# Computed HC and LC substitutions against a putative YoeB mRNA interferase

The target is a putative mRNA interferase YoeB from Burkholderiales, and the binder is an antibody Fv with a heavy chain (HC) and a light chain (LC), each numbered sequentially from its own first residue.

Target sequence: MTQKKKAKNKAAVASNCKVAWSDHAWDDYLYWQKHNLAIVGEINGLIEEISRDPFRGTGKPEALRGDLTGFWSRRITKEDRLVYIVMEGVIHVMACRFHYE

Starting design, and the first working design: VH: EVQLVESGGGLVQPGGSLRLSCVASGLTVRKNYMSWVRQAPGKGLEWVSAIRRNEDFTYYSDSVKGRFTISRDSSMNTLYLQMDSLRVEDTAVYFCAREYHALITPDGGGKNRFEYWGQGTLVTVSS VL: QSVVTQPPSVSAAPGQKVTISCSGGSFGIGFLSMSWYQQLPGTAPKLLIYDSSKRPSGIPDRFSGSKSGTSATLDITGLQTGDEADYYCGTYDYFKSRWVFGGGTKLTVL

Every structure and every binding effect below comes from computation, not from the bench, and any of them may be mistaken.

1. This candidate carries HC Y33K in CDR-H1 with HC D107Y and HC G109P in CDR-H3. It ranks far worse than the working design, which stays as it is. HC Y33 had a hydrogen bond to target H24, and K33 finds no steady partner. HC G109 had a backbone-to-backbone hydrogen bond with target R65, while P109 only grazes D67. HC D107 merely brushed R65, and Y107 settles on nothing. New packing of HC I104 on L68 and HC P106 on L64 does not make up for this. Losing two hydrogen bonds probably matters, but the three substitutions can't be separated.

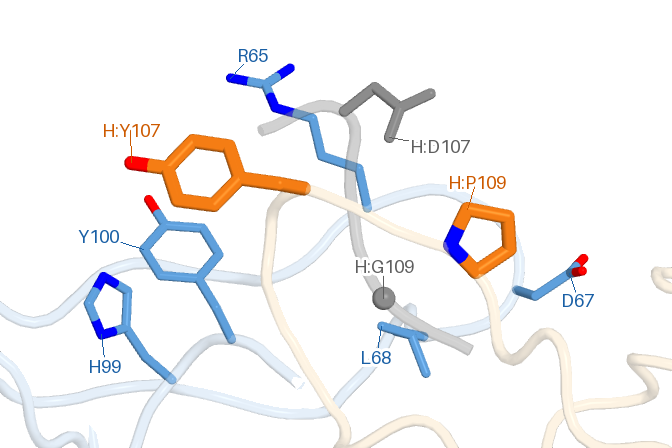
Close-up of HC G109P and HC D107Y near target R65, D67, L68, H99 and Y100, with the old side chains gray, the new ones orange and the target's residues blue. In every panel, a dashed line is a polar contact in that particular model; the text follows the consensus of the predictions, so the two can differ.

2. The next candidate combines three CDR-H3 substitutions: HC R98E, HC Y100F and HC L103R. It is predicted to impair binding, so the working design is unchanged. HC L103 packed on target V83, whereas R103 turns up against F98. HC Y100 packed on target E101, and F100 loses that contact. Position 98 has no steady target contact with either residue. A plausible reason is that a charged R103 is a poor replacement for a nonpolar side chain beside V83, though the other two changes may contribute.

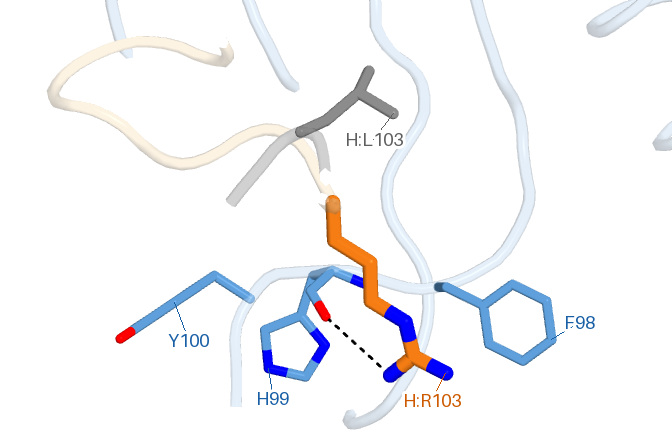
Close-up of HC L103R near target F98, H99 and Y100, with the old binder laid onto the new pose.

3. Here HC R52L in CDR-H2 joins HC I104V in CDR-H3 and LC L32N in CDR-L1. The candidate ranks far lower and is not adopted. The model no longer settles on a trustworthy way of docking, so there are no new contacts to compare. Before the change, HC R52 formed a salt bridge with target D28 and a hydrogen bond to the backbone of H24. HC I104 packed on L64, R81, V83 and H99, and LC L32 only grazed D67. Leucine has no charge to offer D28, which may be a large part of the problem, but the trio was tested together.

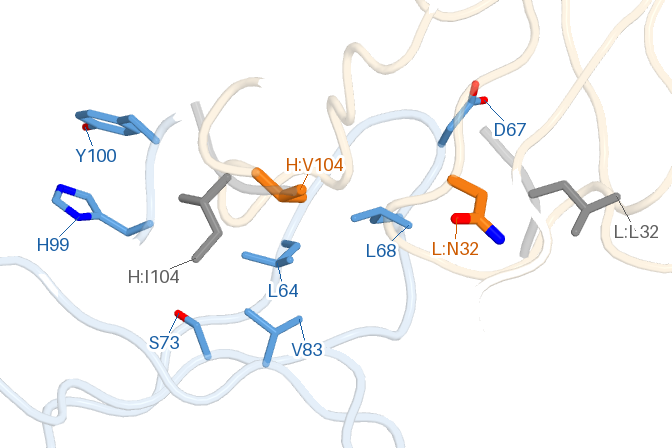
Close-up of HC I104V and LC L32N near target L64, D67, L68, S73, V83, H99 and Y100, with the variant laid onto the earlier design's pose.

4. LC F31R, in CDR-L1, is tested alone. It ranks worse, and the working design keeps F31. The original phenylalanine lightly touches target D67 and T69. R31 touches the same two residues and L68, again lightly, while neighboring LC S33 gains packing on D67. A positive charge near D67 looks sensible on paper, so the contacts do not explain the lower rank.

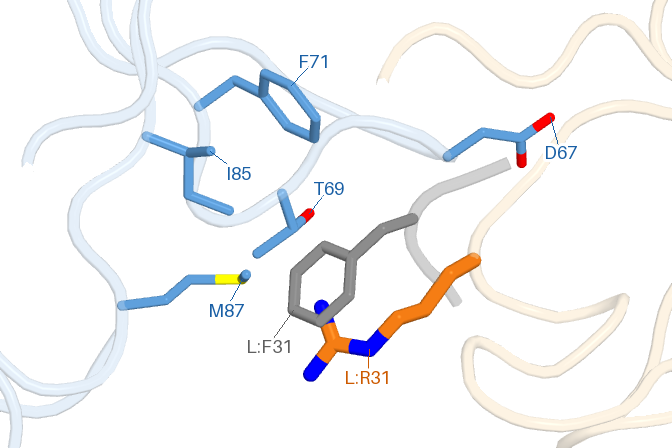
Close-up of LC F31R near target D67, T69, F71, I85 and M87.

5. This candidate brings together HC Y59Q in CDR-H2, HC T105L in CDR-H3 and LC Y94F in CDR-L3. It is predicted to diminish binding severely, and nothing is carried forward. Again, no dependable docked structure emerges. In the working design, HC Y59 packs on target D23 and hydrogen-bonds to D27, LC Y94 packs on L68 and M94, and HC T105 makes only slight contact with Y100. Glutamine lacks the aromatic ring of Y59, which may hurt, but the result belongs to all three changes.

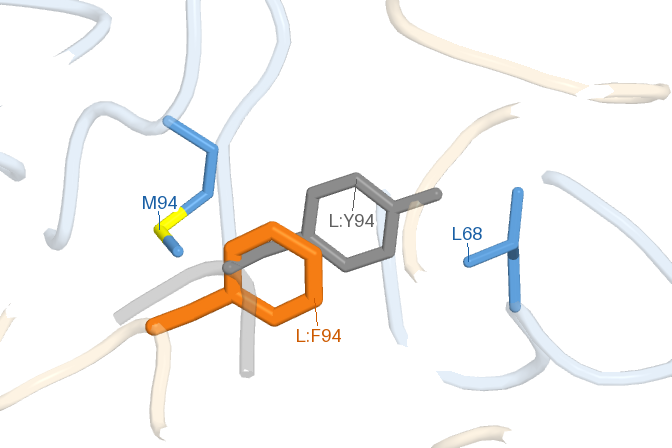
Close-up of LC Y94F near target L68 and M94.

6. HC R53K in CDR-H2 is combined with HC H101Y and HC L103I in CDR-H3. The candidate ranks better, and all three substitutions enter the working design. HC H101 only skimmed target H24 and E101, while Y101 packs on H24. HC L103 packed on V83 alone, while I103 reaches L68, V83 and A95. K53 keeps a light touch on F98 and trades Y100 for E101. The wider nonpolar and aromatic contact probably helps, though no single change can claim the gain.

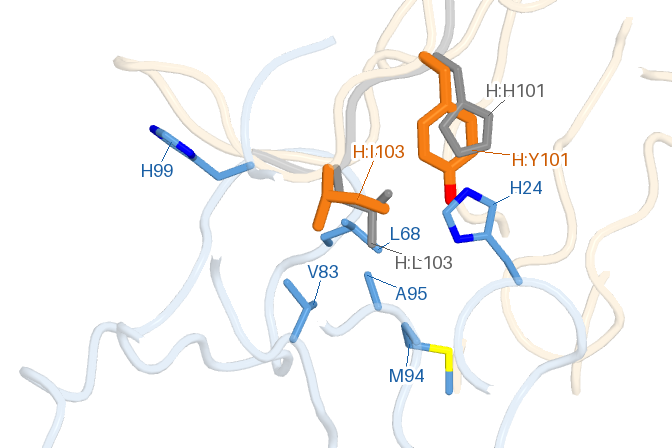
Close-up of HC L103I and HC H101Y near target H24, L68, V83, M94, A95 and H99.

7. Next come HC I104S in CDR-H3 and two CDR-L1 substitutions, LC F31R and LC L32A. Together they are predicted to improve binding, and all three are kept. HC I104 packed on target L64, R81, V83 and H99, whereas S104 packs only on L64. In exchange, HC S104 and HC I103 each gain a backbone-to-backbone hydrogen bond with H99, and HC T105 packs on Y100. LC R31 and LC A32 stay in slight contact near D67. The new backbone bonds may offset the lost packing. F31R ranked worse alone on the earlier design, so its own share here is unclear.

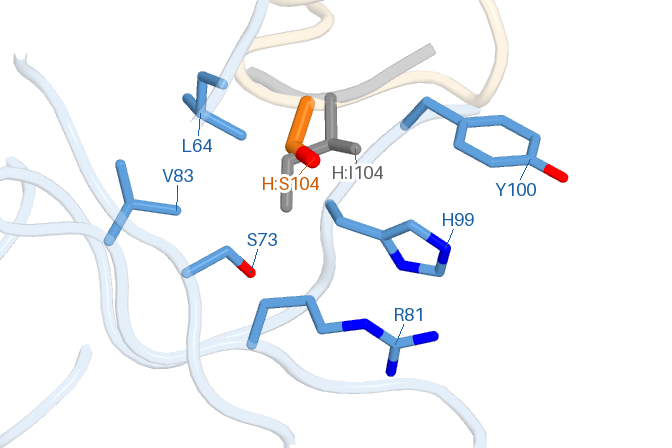
Close-up of HC I104S near target L64, S73, R81, V83, H99 and Y100.

8. HC N54G, in CDR-H2, is a single substitution. It ranks level with the working design, which therefore keeps N54. The asparagine lightly touches target R97 and F98, and G54 has no steady contact. HC I103 also picks up packing on L68. Little was resting on the N54 side chain, which fits the flat result.

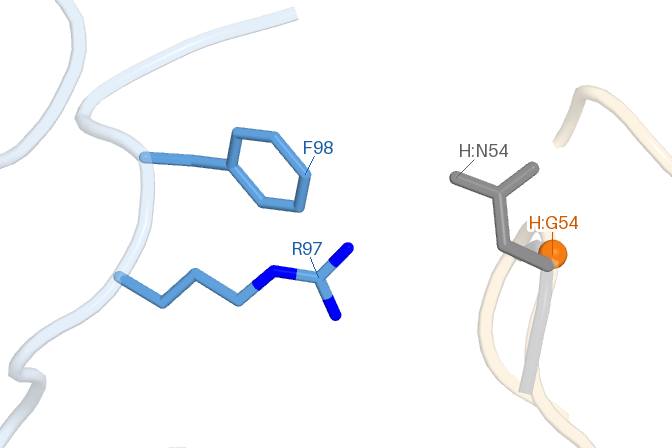
Close-up of HC N54G near target R97 and F98.

9. HC T105S, in CDR-H3, is also tried alone. Predicted binding is essentially unchanged, and T105 stays. Threonine packs on target Y100, while the smaller serine only brushes H99 and Y100. Around it, HC S104 gains a hydrogen bond to S73 and packing on R81, and HC I103 packs on L68. Two backbone-to-backbone bonds disappear, HC I103 with H99 and HC G109 with R65. These gains and losses may roughly cancel.

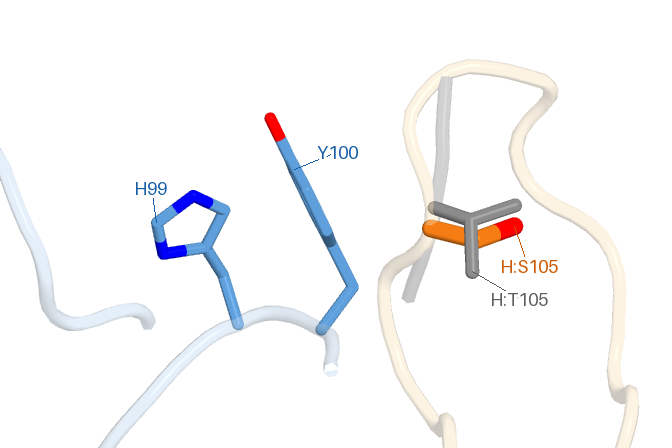
Close-up of HC T105S near target H99 and Y100.

10. This candidate pairs HC Y59H in CDR-H2 and HC D107P in CDR-H3 with LC F95W in CDR-L3. It ranks far worse and is dropped, with no reliable docked structure to inspect. LC F95 had packed among target F71, I85, M87, H92 and M94. HC Y59 packed on D23 and H24 with a hydrogen bond to D27, and HC D107 grazed R65. Tryptophan is bulkier than phenylalanine and may not fit the same space, but the test does not isolate it.

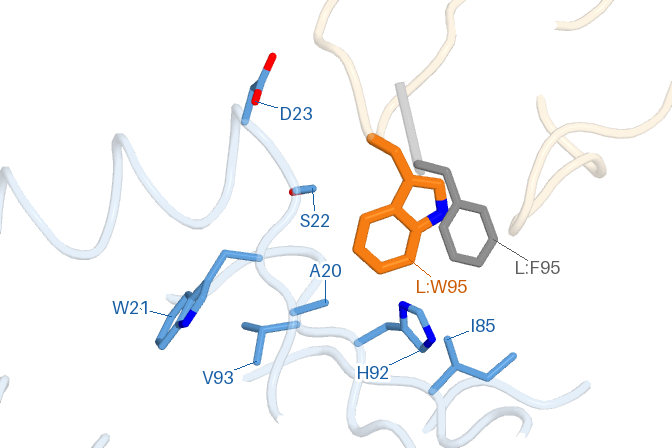
Close-up of LC F95W near target A20, W21, S22, D23, I85, H92 and V93.

11. HC F57L in CDR-H2, HC G109A in CDR-H3 and LC Y94R in CDR-L3 are introduced together. The candidate is predicted to impair binding badly, so the working design stands. The docked arrangement is once more unresolved. What was at stake is clear: HC F57 packs on target D27, HC G109 shares a backbone-to-backbone hydrogen bond with R65, and LC Y94 packs on L68 and M94. A charged arginine is a poor match for nonpolar L68 and M94, which is one likely contributor among three.

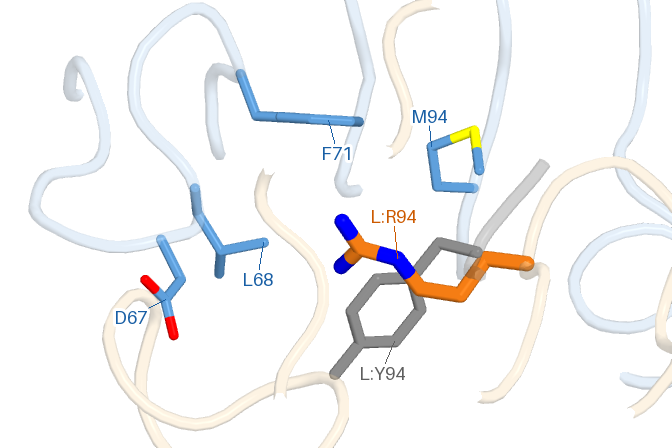
Close-up of LC Y94R near target D67, L68, F71 and M94.

12. HC Y101F in CDR-H3 is tested with LC Y94R and LC S97L, both in CDR-L3. It ranks far lower, and the working design is retained. No credible pose is available for comparison. Previously, HC Y101 packed on target H24, LC Y94 on L68 and M94, and the LC S97 side chain hydrogen-bonded to the backbone of H24. Leucine cannot make that last bond, and R94 again brings charge to a nonpolar patch. Either could contribute.

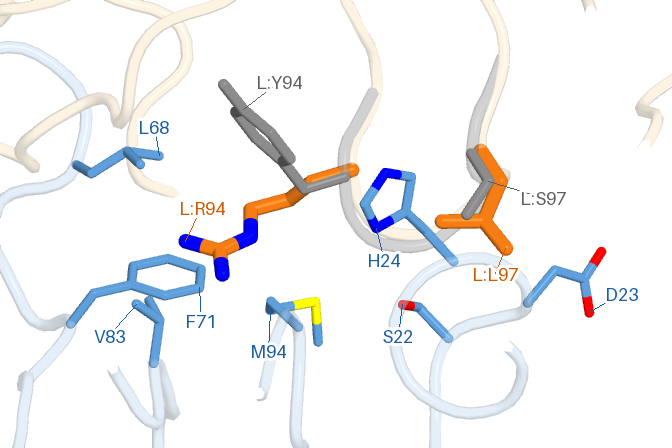
Close-up of LC Y94R and LC S97L near target S22, D23, H24, L68, F71, V83 and M94, with the variant laid onto the earlier design's pose.

13. This candidate joins HC I103L in CDR-H3 to LC M34R in CDR-L1 and LC Y94F in CDR-L3. It is predicted to diminish binding strongly and is not carried forward. HC I103 packed on target V83, M94 and A95, but L103 keeps only M94. LC Y94 packed on L68 and M94, but F94 keeps only L68. Position 34 has no steady contact either way. Backbone bonds from HC I103 and HC S104 to H99, and from HC G109 to R65, also vanish. Thinner nonpolar packing is a reasonable partial explanation.

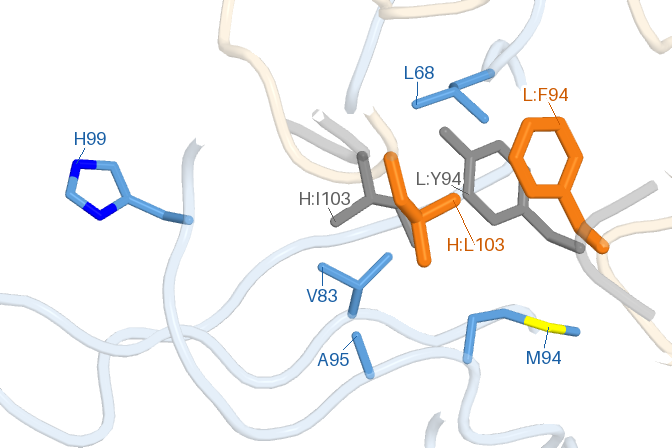
Close-up of HC I103L and LC Y94F near target L68, V83, M94, A95 and H99.

14. HC S104L, in CDR-H3, is a lone substitution. It ranks higher, and L104 joins the working design. Serine packed only on target L64 and shared a backbone-to-backbone bond with H99. Leucine packs on L64, R81, V83, H99 and Y100, and HC Y59 adds packing on D27. The costs are the backbone bonds of positions 103 and 104 to H99, plus packing by HC Y100 and HC T105. A larger nonpolar side chain beside L64 and V83 probably outweighs them.

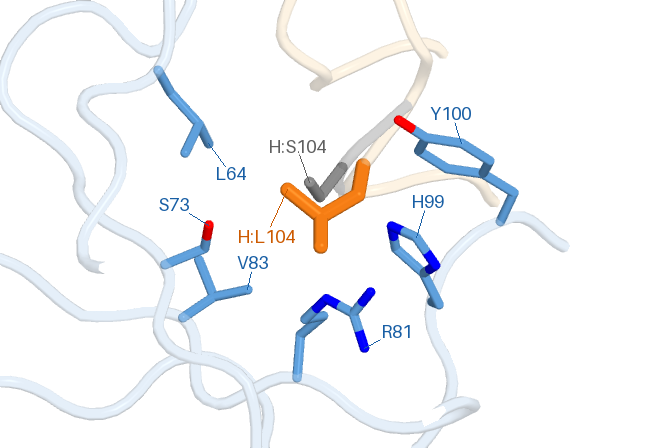
Close-up of HC S104L near target L64, S73, R81, V83, H99 and Y100.

15. HC R52K in CDR-H2 is combined with HC P106V and HC D107N in CDR-H3. The candidate ranks far worse, so R52, P106 and D107 remain. K52 keeps the salt bridge with target D28 but loses R52's packing and hydrogen bonds on H24. HC Y33 also drops its hydrogen bond to H24. Position 106 packs on Y100 with either residue, and position 107 has no steady contact with either. Charge alone may therefore not be enough at position 52, although this was a joint test.

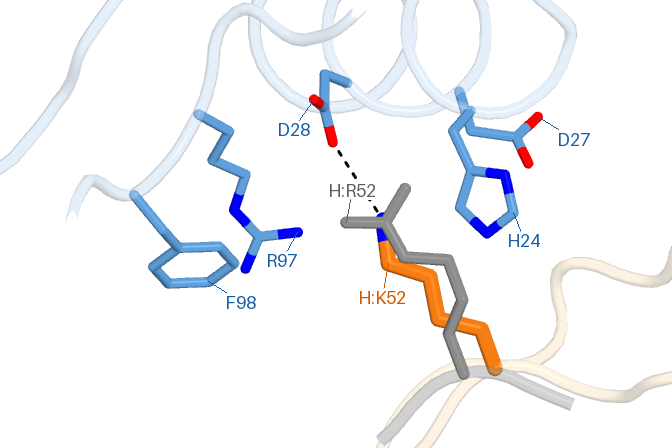
Close-up of HC R52K near target H24, D27, D28, R97 and F98.

16. HC Y33Q in CDR-H1, HC G108Q in CDR-H3 and LC S97H in CDR-L3 make up this candidate. It is predicted to impair binding greatly, and the working design is untouched. The model gives no firm docked position. Before the change, HC Y33 hydrogen-bonded to target H24, the LC S97 side chain bonded to the backbone of D23 and H24, and HC G108 brushed L64 and R65. Disturbing two anchors around H24 at once may be costly, but the blame can't be divided.

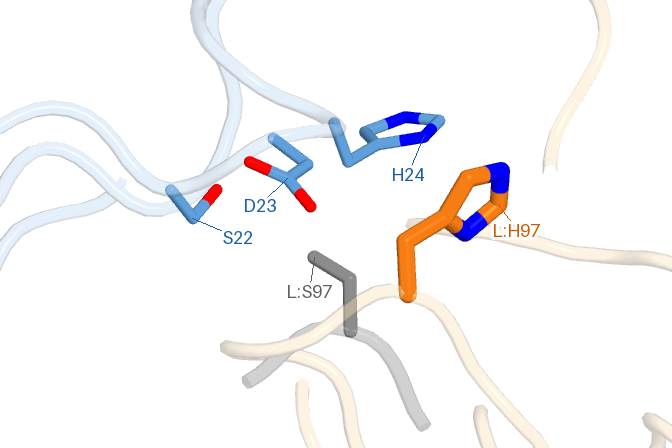
Close-up of LC S97H near target S22, D23 and H24.

17. HC D107E, in CDR-H3, is tested alone. It ranks about equal, and D107 is kept. Aspartate has no steady target contact here, and glutamate manages only a light touch on target R65. The charges are opposite, but so slight a contact would not be expected to add much.

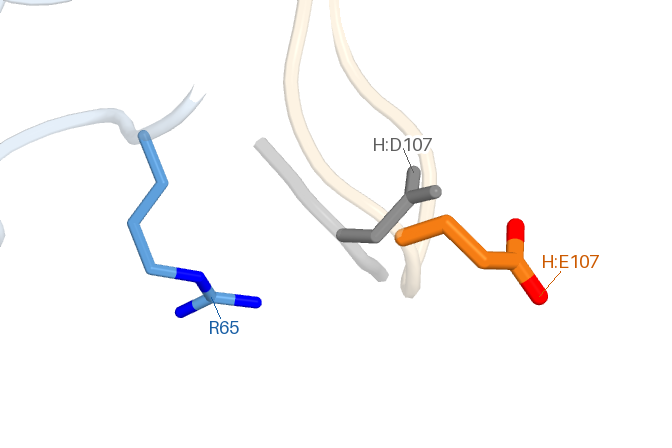
Close-up of HC D107E near target R65.

The best design overall is the one that took up HC S104L, and it ranks far better than the starting design.

Final design: VH: EVQLVESGGGLVQPGGSLRLSCVASGLTVRKNYMSWVRQAPGKGLEWVSAIRKNEDFTYYSDSVKGRFTISRDSSMNTLYLQMDSLRVEDTAVYFCAREYYAILTPDGGGKNRFEYWGQGTLVTVSS VL: QSVVTQPPSVSAAPGQKVTISCSGGSFGIGRASMSWYQQLPGTAPKLLIYDSSKRPSGIPDRFSGSKSGTSATLDITGLQTGDEADYYCGTYDYFKSRWVFGGGTKLTVL

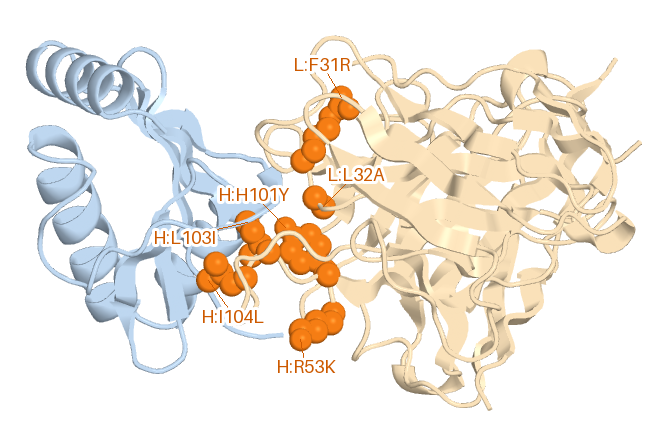
The whole final complex, with the target pale blue, the binder pale orange and the side chains that differ from the start shown as orange spheres.

**What this target wants from a binder**

The predictions favor nonpolar side chains against the target's L64, L68, V83, M94 and A95. HC L104 has the clearest support, since replacing serine there was tested alone. HC I103 looks better than leucine or arginine, though always in mixed company. LC Y94 and LC F95 complete this patch. Arginine at 94 appears only in candidates that fall far behind, and so does tryptophan at 95.

Around target D23, H24, D27 and D28, the predictions favor polar and aromatic partners. HC R52 serves both D28 and H24, and neither leucine nor lysine held its place in the combinations tried. HC Y33, HC Y59 and LC S97 are best left alone on present evidence, as every candidate that changed them ranked far worse. HC Y101 adds packing on H24.

Charge pairs also matter in the model: HC E55 with target R97, HC K53 with E101, and HC K111 and LC K67 with D67. The last two and E55 were never varied, so their worth is inferred from contacts alone.

HC N54, T105 and D107 tolerate the mild single changes tried, which makes them poor places to look for large gains. What to avoid is charge in the nonpolar patch, loss of the hydrogen-bonding side chains near H24, and several changes to anchor positions at once, which also hides the cause of any failure.